Substitutions in an antibody Fv against a DUF4258 domain-containing protein

The target, a DUF4258 domain-containing protein: MVIMSIILKITKHADDKRRLEGISINQIKTAIKRGSIIKQTDGYLAHYSYIKVAYKKIGKGVYKIKTVFVD

The starting antibody Fv: VH: QVQLQQSGPELVRPGASVKISCKASGYTFTEYAMNWVKQRPGQGLEWIGWIWPSDGKAKYNEKFKGKATLTVDKSSSTAFMQLSSLTSEDSAVYFCATMRNTKLNYWGQGTTVTVSS VL: DIVMTQAAFSNPVTLGTSASISCRSSKSLLNSNGYSRLYWYLQRPGQSPQLLIYRNSNRASGVPDRFSGSGSGTDFALRISRVEAEDVGVYYCGQVYDEYFTFGTGTKLELK

The predicted pose of the binder on its target:
């Protein structure tokens, strides 16, 4: 099932990191929608399955992806 | 239910080029990198490169730059590898394999390329 | 460039006994988060490679628990307890560094 209502603005750093880790755009969306969310000083950290996504909300349904990494 | 179906064996002459295909099904083709791996008879595995179908971004093992060219056709969910200026060193089985969840966990059946005079 | 080295042959094994296959990298594979992107594959005769272990110690789906991965940094091992006939083949370690995948040289497991 594709997560369709979320728009991602992915930084070059985050895009390079996700490709390094073999992580798809849909996995990032799923982490934000279904994952455990921890508020951080400058945004949020979503954790779902084996991945973590650091992001900010920059609009309704619009997320800036700062970085991605794995457990 | 992920399947990677590769094109059939190729018998080619030195100096020619060959293009082999890998048709993907059972997942969204544009979500994950497609990898290509070479195995010469009785030898080990060599990684050739990655291609991300979503934007065509590719990375190559330095050994294969100028030898291999990776492309995709998103409309047919098919990845391609072209090998140029073939020599006997290019005689091998070539696998496509998709990287999902940080691992190469789905592999095609392999395509045998035989370069003979 | 990272070189992954394996012995070409394991010690010969008797069915039901244990085997251990070693893999050494030319550089540490430990990332800043404390894990290694180290993989193990089995290629049975005439077949495509099959993933056994990912990220050093995690078994892939459907892989029996008699397979386990261990090690860190530069030295890694795959242990096979209670070796069965279906375990015969060539074992490759693999790693991902800076978007490049490198395979080890392969170790053939043979029965006595």

The site centers on target Arg19 to Ser24, where a helix runs into a loop. Target Arg19 forms a salt bridge with heavy Asp55 and lies against heavy Trp52 and Lys57, while target Glu21 pairs with light Arg37. In CDR-H3, heavy Asn101 hydrogen bonds to target Gln27 and Tyr50, and in CDR-L1, light Tyr35 rests on target Val70 and Asp71.

Residues are numbered sequentially along each chain, not by an antibody scheme. All structures and binding effects here come from computation rather than measurement. Each design is compared with the parent sequence, meaning the best one so far.

The first design makes light R55L, replacing a CDR-L2 arginine that grazes target Tyr50 and Asp71. It is predicted to bind more weakly than the parent sequence and is dropped. No reliable pose emerges, but leucine may forfeit an attraction to the acidic Asp71.

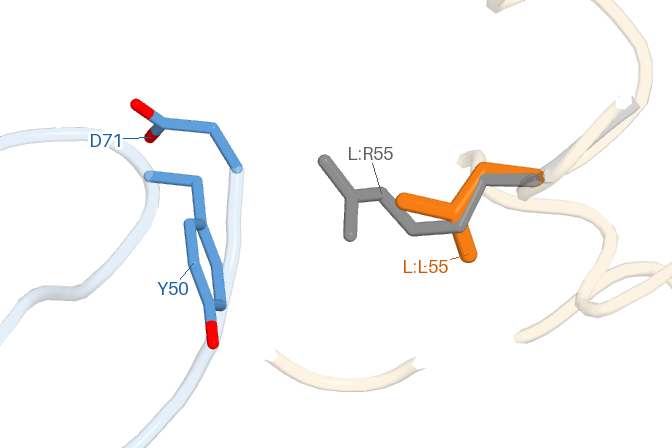
Light R55L overlaid on the parent pose near target Tyr50 and Asp71, with the old side chain gray, the new one orange and target residues blue. The close-ups each come from a single predicted structure, whose polar contacts are dashed; the text follows the consensus of the predictions, so the two can differ.

Heavy Y32L/light D98F changes a tyrosine that brushes target Gly22, Ser24 and Gln27 and an aspartate that brushes target Leu20. In the model it underperforms the parent sequence, which stays. Its placement is uncertain, and such faint contacts do not explain the loss.

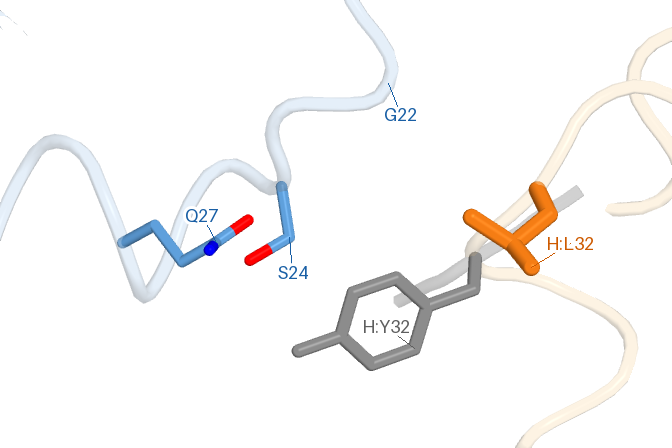
Heavy Y32L with target Gly22, Ser24 and Gln27.

Light V96N alters a CDR-L3 valine that just reaches target Leu20. This design is predicted to engage the target more tightly and becomes the parent sequence. The asparagine is equally peripheral, but heavy Trp50 now meets target Arg19 and heavy Thr102 meets target Val70, suggesting an indirect benefit.

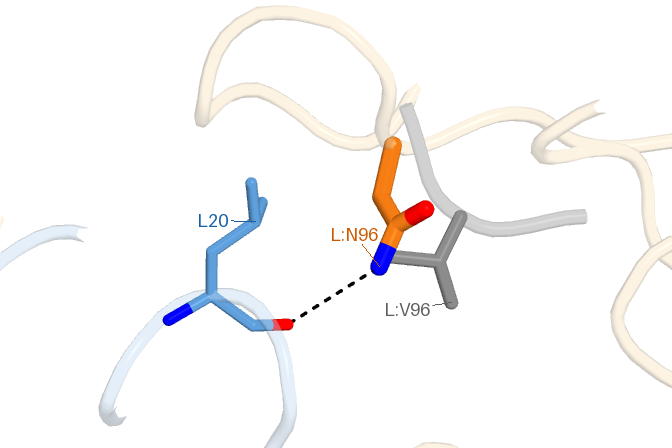
Light V96N with target Leu20.

Light N33T/R37V replaces an asparagine skimming target Phe69 and Val70 and the arginine paired with target Glu21. Predicted affinity falls sharply, and the parent sequence stays. There is no dependable pose, but valine cannot form the salt bridge, a likely cost.

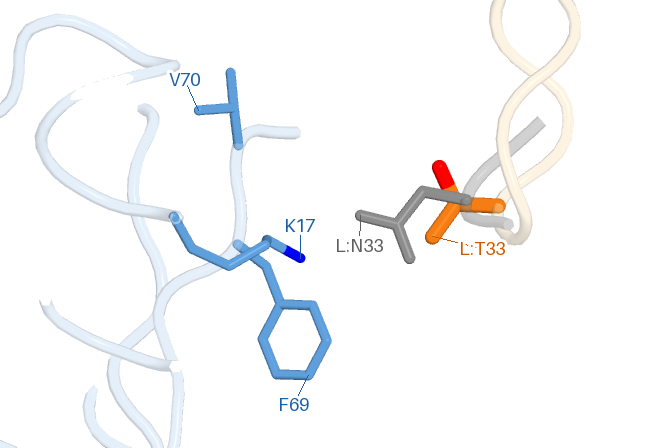
Light N33T overlaid on the parent pose, with target Lys17, Phe69 and Val70.

In heavy Y32V/R100S/T102I, the tyrosine grazes target Gly22 and Gln27, and the arginine has no stable contact. The threonine shares a backbone hydrogen bond with target Glu21 and lies against it, Tyr50 and Val70. The computed effect is favorable, and all three substitutions carry forward. Of the new residues only heavy Ile102 holds a contact, with target Tyr50. Light Tyr35 gains a hydrogen bond to target Glu21, but heavy Met99 and Asn101 lose contacts, so the gain has no clear explanation.

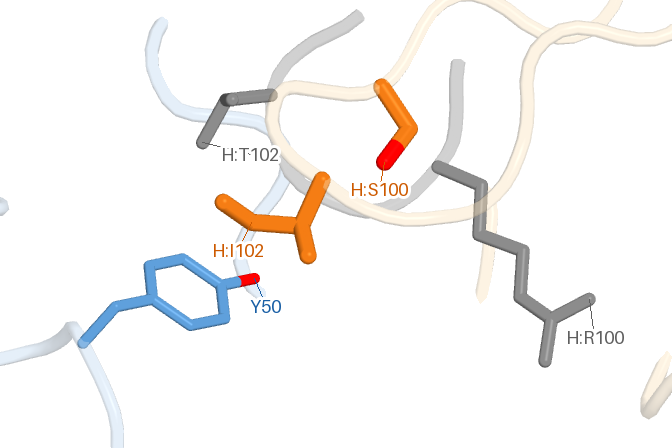
Heavy T102I/R100S with target Tyr50, the parent overlaid on the new pose.

Heavy D55S/light R37K changes the salt-bridge partners of target Arg19 and Glu21; the light arginine also touches target Leu20 and bonds to its backbone. The design is predicted to bind far more weakly and is discarded. It cannot be placed reliably. Serine lacks the charge and lysine lacks arginine's spread of hydrogen-bond donors, so either could be responsible.

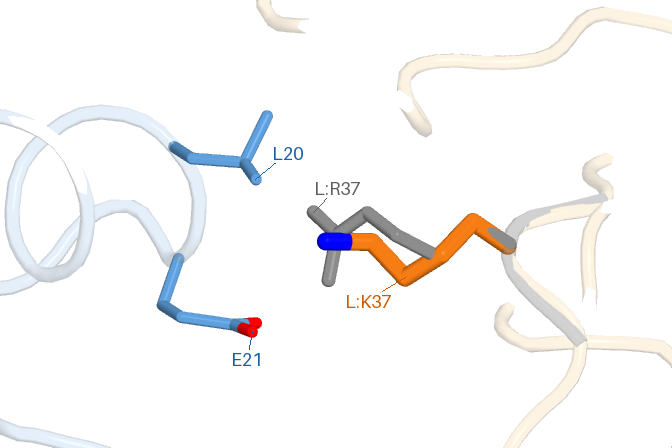
Light R37K overlaid on the parent pose, with target Leu20 and Glu21.

Heavy S100R/I102S replaces a serine with no lasting contact and the isoleucine on target Tyr50. It outperforms the parent sequence in the model and takes its place. Heavy Ser102 restores the backbone pairing with target Glu21, adds another hydrogen bond to it and touches Val70. Heavy Arg100 grazes target Glu21 and Gly22, and heavy Trp52 bonds to the target Arg19 backbone, though some light-chain contacts go. A small hydroxyl side chain plausibly suits the glutamate.

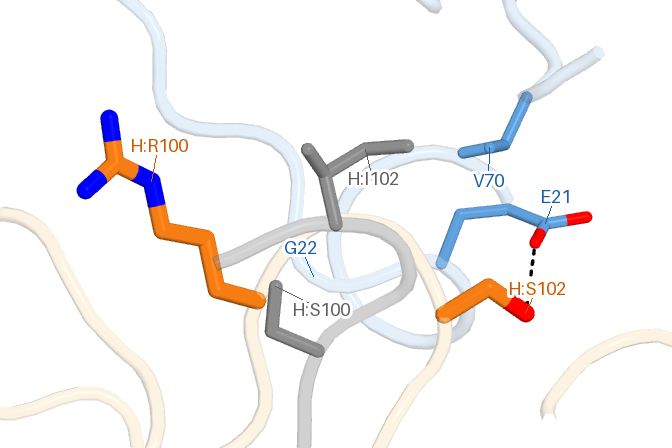
Heavy I102S/S100R with target Glu21, Gly22 and Val70, the parent overlaid on the new pose.

Light Y35W/R37P changes the tyrosine on target Asp71 and the arginine bridging to target Glu21. This design is expected to engage the target far less tightly and is set aside. No trustworthy pose results. Proline removes the charge and may distort CDR-L1, and the bulkier tryptophan could also contribute.

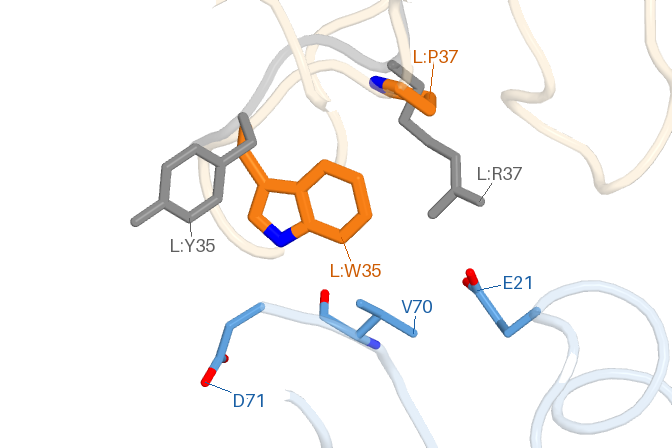
Light Y35W/R37P overlaid on the parent pose, with target Glu21, Val70 and Asp71.

Heavy W50F/light N33P replaces the tryptophan against target Arg19 and the asparagine skimming target Phe69 and Val70. Predicted affinity rises, and both substitutions are kept. Heavy Phe50 contacts target Leu20 as well as Arg19, while the proline makes no stable contact. The smaller ring may fit this helix better.

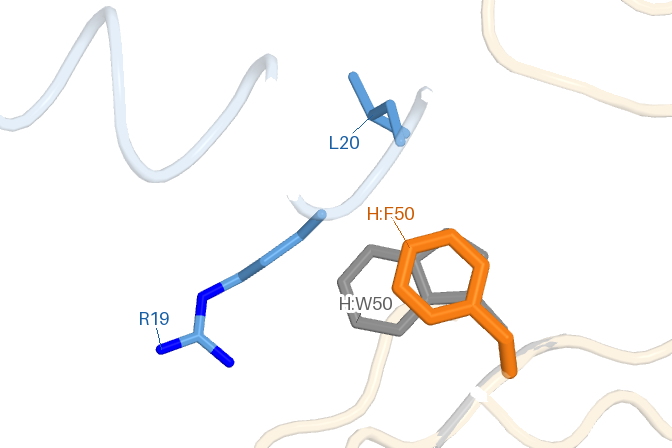
Heavy W50F with target Arg19 and Leu20.

Heavy F50I/K57R with light Y35V changes that phenylalanine, the lysine beside target Arg19, and a tyrosine that touches target Asp71 and bonds to the Val70 backbone. The computed effect is unfavorable, so the parent sequence stays. Heavy Arg57 gains a salt bridge to target Asp15, but heavy Ile50 hardly reaches Arg19 and light Val35 loses contact. Removing the aromatic rings probably outweighs the new charge pair.

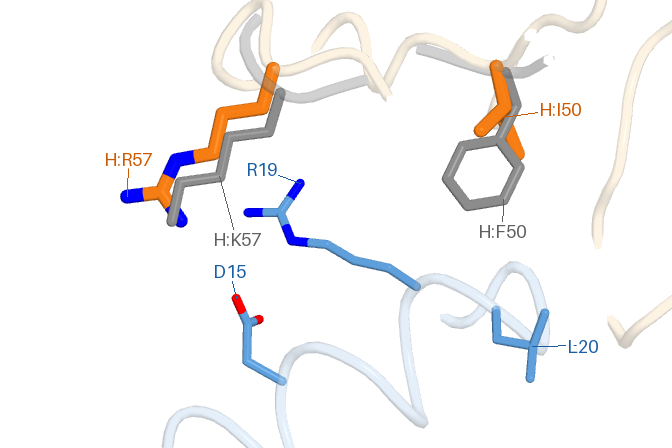
Heavy K57R/F50I with target Asp15, Arg19 and Leu20.

Heavy F50W/D55Y replaces the ring on target Arg19 and Leu20 and the aspartate paired with Arg19. The design is predicted to bind far more weakly and is dropped. Its pose is unresolved, but losing the negative charge beside target Arg19 is a likely cause.

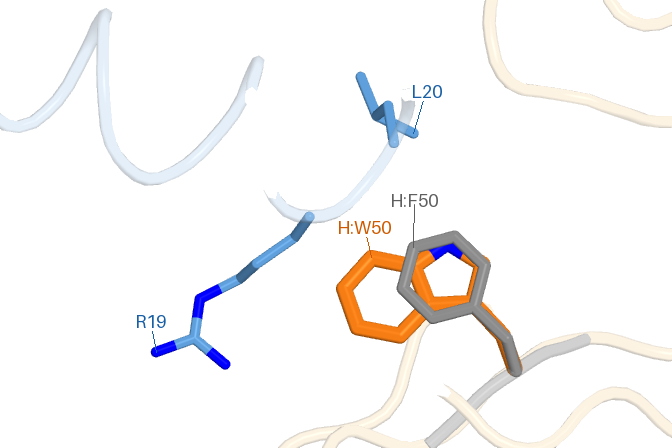
Heavy F50W overlaid on the parent pose, with target Arg19 and Leu20.

Heavy S102H with light Y35V/R55Y alters the serine bonded to target Glu21, the tyrosine at target Val70 and Asp71, and an arginine grazing those two and target Tyr50. In the model it greatly underperforms the parent sequence, which is retained. Heavy His102 touches target Tyr50 and Val70 but keeps only the backbone pairing with Glu21. Light Tyr55 rests on target Val70 and Asp71, and light Val35 disengages. The new packing apparently cannot replace the lost polar contacts.

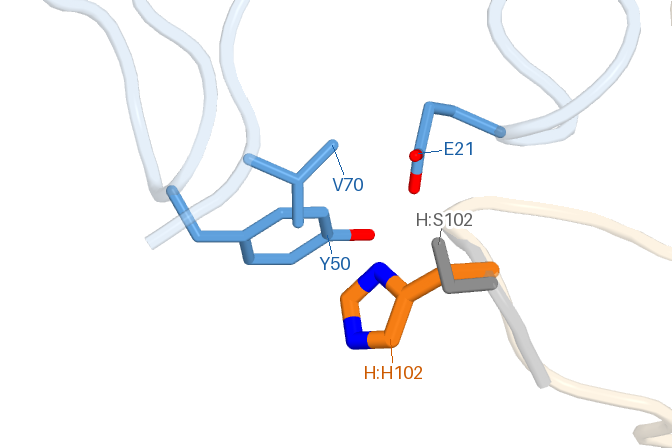
Heavy S102H with target Glu21, Tyr50 and Val70.

Heavy F50W/S102T with light Y97V changes the ring on target Arg19 and Leu20, the serine at target Glu21, and a tyrosine without lasting contact. This design is expected to engage the target far less tightly and is not kept. Heavy Trp50 misses target Leu20, and heavy Thr102 touches Glu21 with only the backbone hydrogen bond intact. Both losses may matter, as may a structural role for light Tyr97.

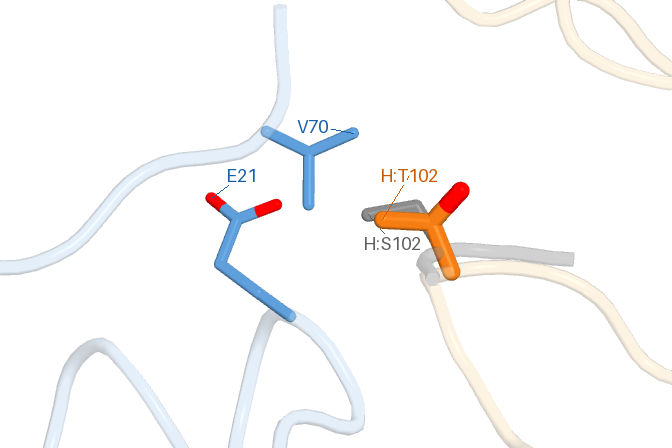
Heavy S102T with target Glu21 and Val70.

Heavy S102P/light P33R replaces the same Glu21-bonded serine and a proline with no stable contact. Predicted affinity drops, leaving the parent sequence in place. Heavy Pro102 meets target Tyr50 and light Arg33 meets target Phe69. Proline has neither a backbone NH nor a hydroxyl, and losing the serine's hydrogen bonds is the probable cost.

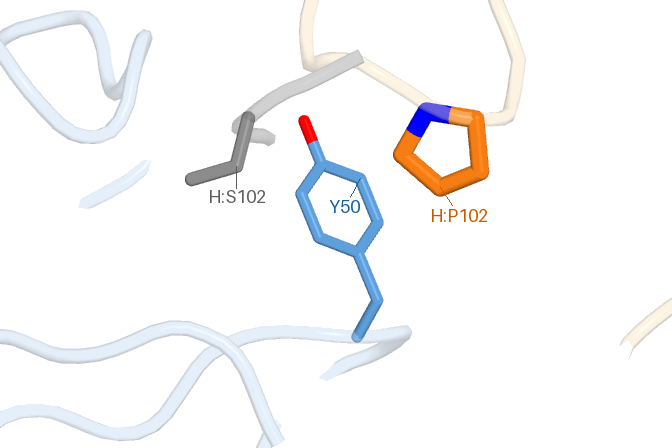
Heavy S102P with target Tyr50, the parent overlaid on the new pose.

Heavy V32Y restores the starting residue where valine has no steady partner. The computed effect is neutral, and valine stays. Tyrosine also holds no contact, which suggests that this position matters little in the current parent sequence.

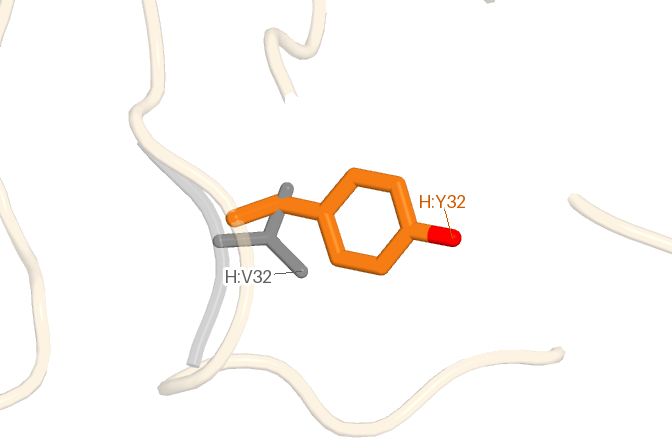
Heavy V32Y, with no target residue close enough to draw.

Light P33N/Y100P changes two residues that lack stable target contacts. The design is predicted to bind more strongly and becomes the parent sequence. Light Asn33 hydrogen bonds to the target Val70 backbone. Light Pro100 stays out of contact, but light Phe101 now meets target Leu20 and light Arg55 meets target Asp71. The new bond, a reshaped CDR-L3 or both could account for the gain.

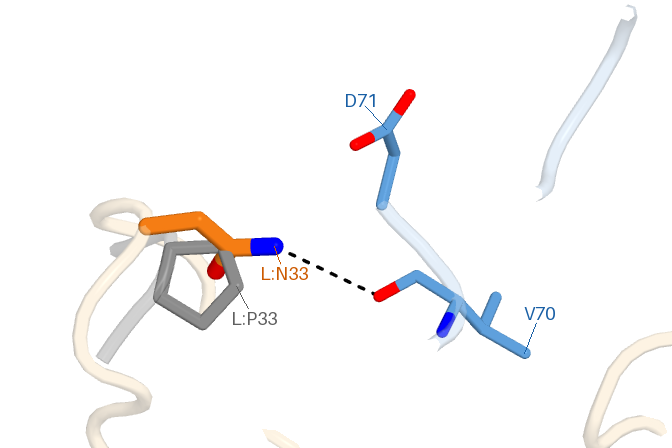
Light P33N with target Val70 and Asp71.

Heavy F50W/light F101Y replaces two rings on target Leu20, the heavy one also touching Arg19. In the model it underperforms the parent sequence and is dropped. Light Tyr101 keeps its contact and adds a hydrogen bond to the target Leu20 backbone. Heavy Trp50 again misses that leucine, which may cost more than the bond returns.

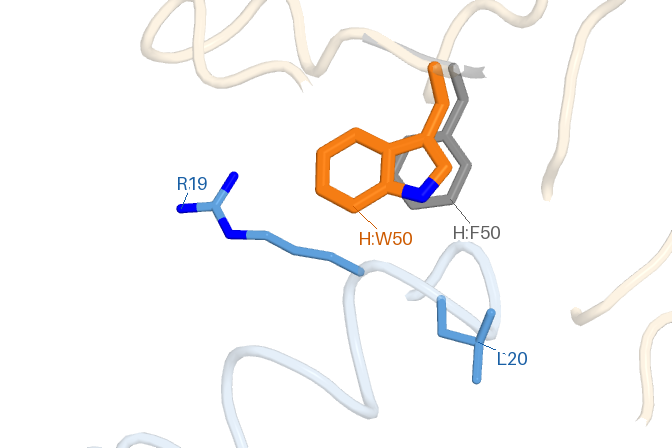
Heavy F50W with target Arg19 and Leu20.

The best design carries heavy Y32V/W50F/T102S and light V96N/Y100P. It has a confidently modelled interface and is predicted to bind far better than the start.

Its sequence: VH: QVQLQQSGPELVRPGASVKISCKASGYTFTEVAMNWVKQRPGQGLEWIGFIWPSDGKAKYNEKFKGKATLTVDKSSSTAFMQLSSLTSEDSAVYFCATMRNSKLNYWGQGTTVTVSS VL: DIVMTQAAFSNPVTLGTSASISCRSSKSLLNSNGYSRLYWYLQRPGQSPQLLIYRNSNRASGVPDRFSGSGSGTDFALRISRVEAEDVGVYYCGQNYDEPFTFGTGTKLELK

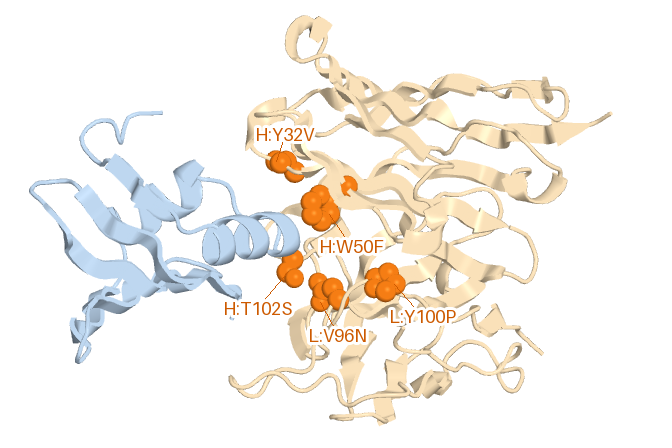
The final complex, with the target pale blue, the binder pale orange and side chains that differ from the start as orange spheres.

The predictions favor opposite charges facing the target helix: aspartate at heavy 55 for target Arg19, and arginine at light 37 for target Glu21. Every design altering either fares far worse, even with lysine for arginine, though each also carries another substitution. Around these pairs they favor aromatic packing, with heavy Phe50 and light Phe101 on target Leu20 and heavy Trp52 along target Arg19 and the following loop. In CDR-H3 they favor a small hydrogen-bonding serine at heavy 102 for target Glu21, beside heavy Asn101 bonding to target Gly22 and Gln27. Light Asn33, Tyr35 and Arg55 supply polar groups and packing at target Val70 and Asp71, while light Asn96 appears to help indirectly.

The predictions disfavor tryptophan or isoleucine at heavy 50, replacing the serine at heavy 102, and giving up light Tyr35 or Arg55. Most of this evidence comes from combined substitutions, but it suggests avoiding changes that buy a new contact at the price of these established ones.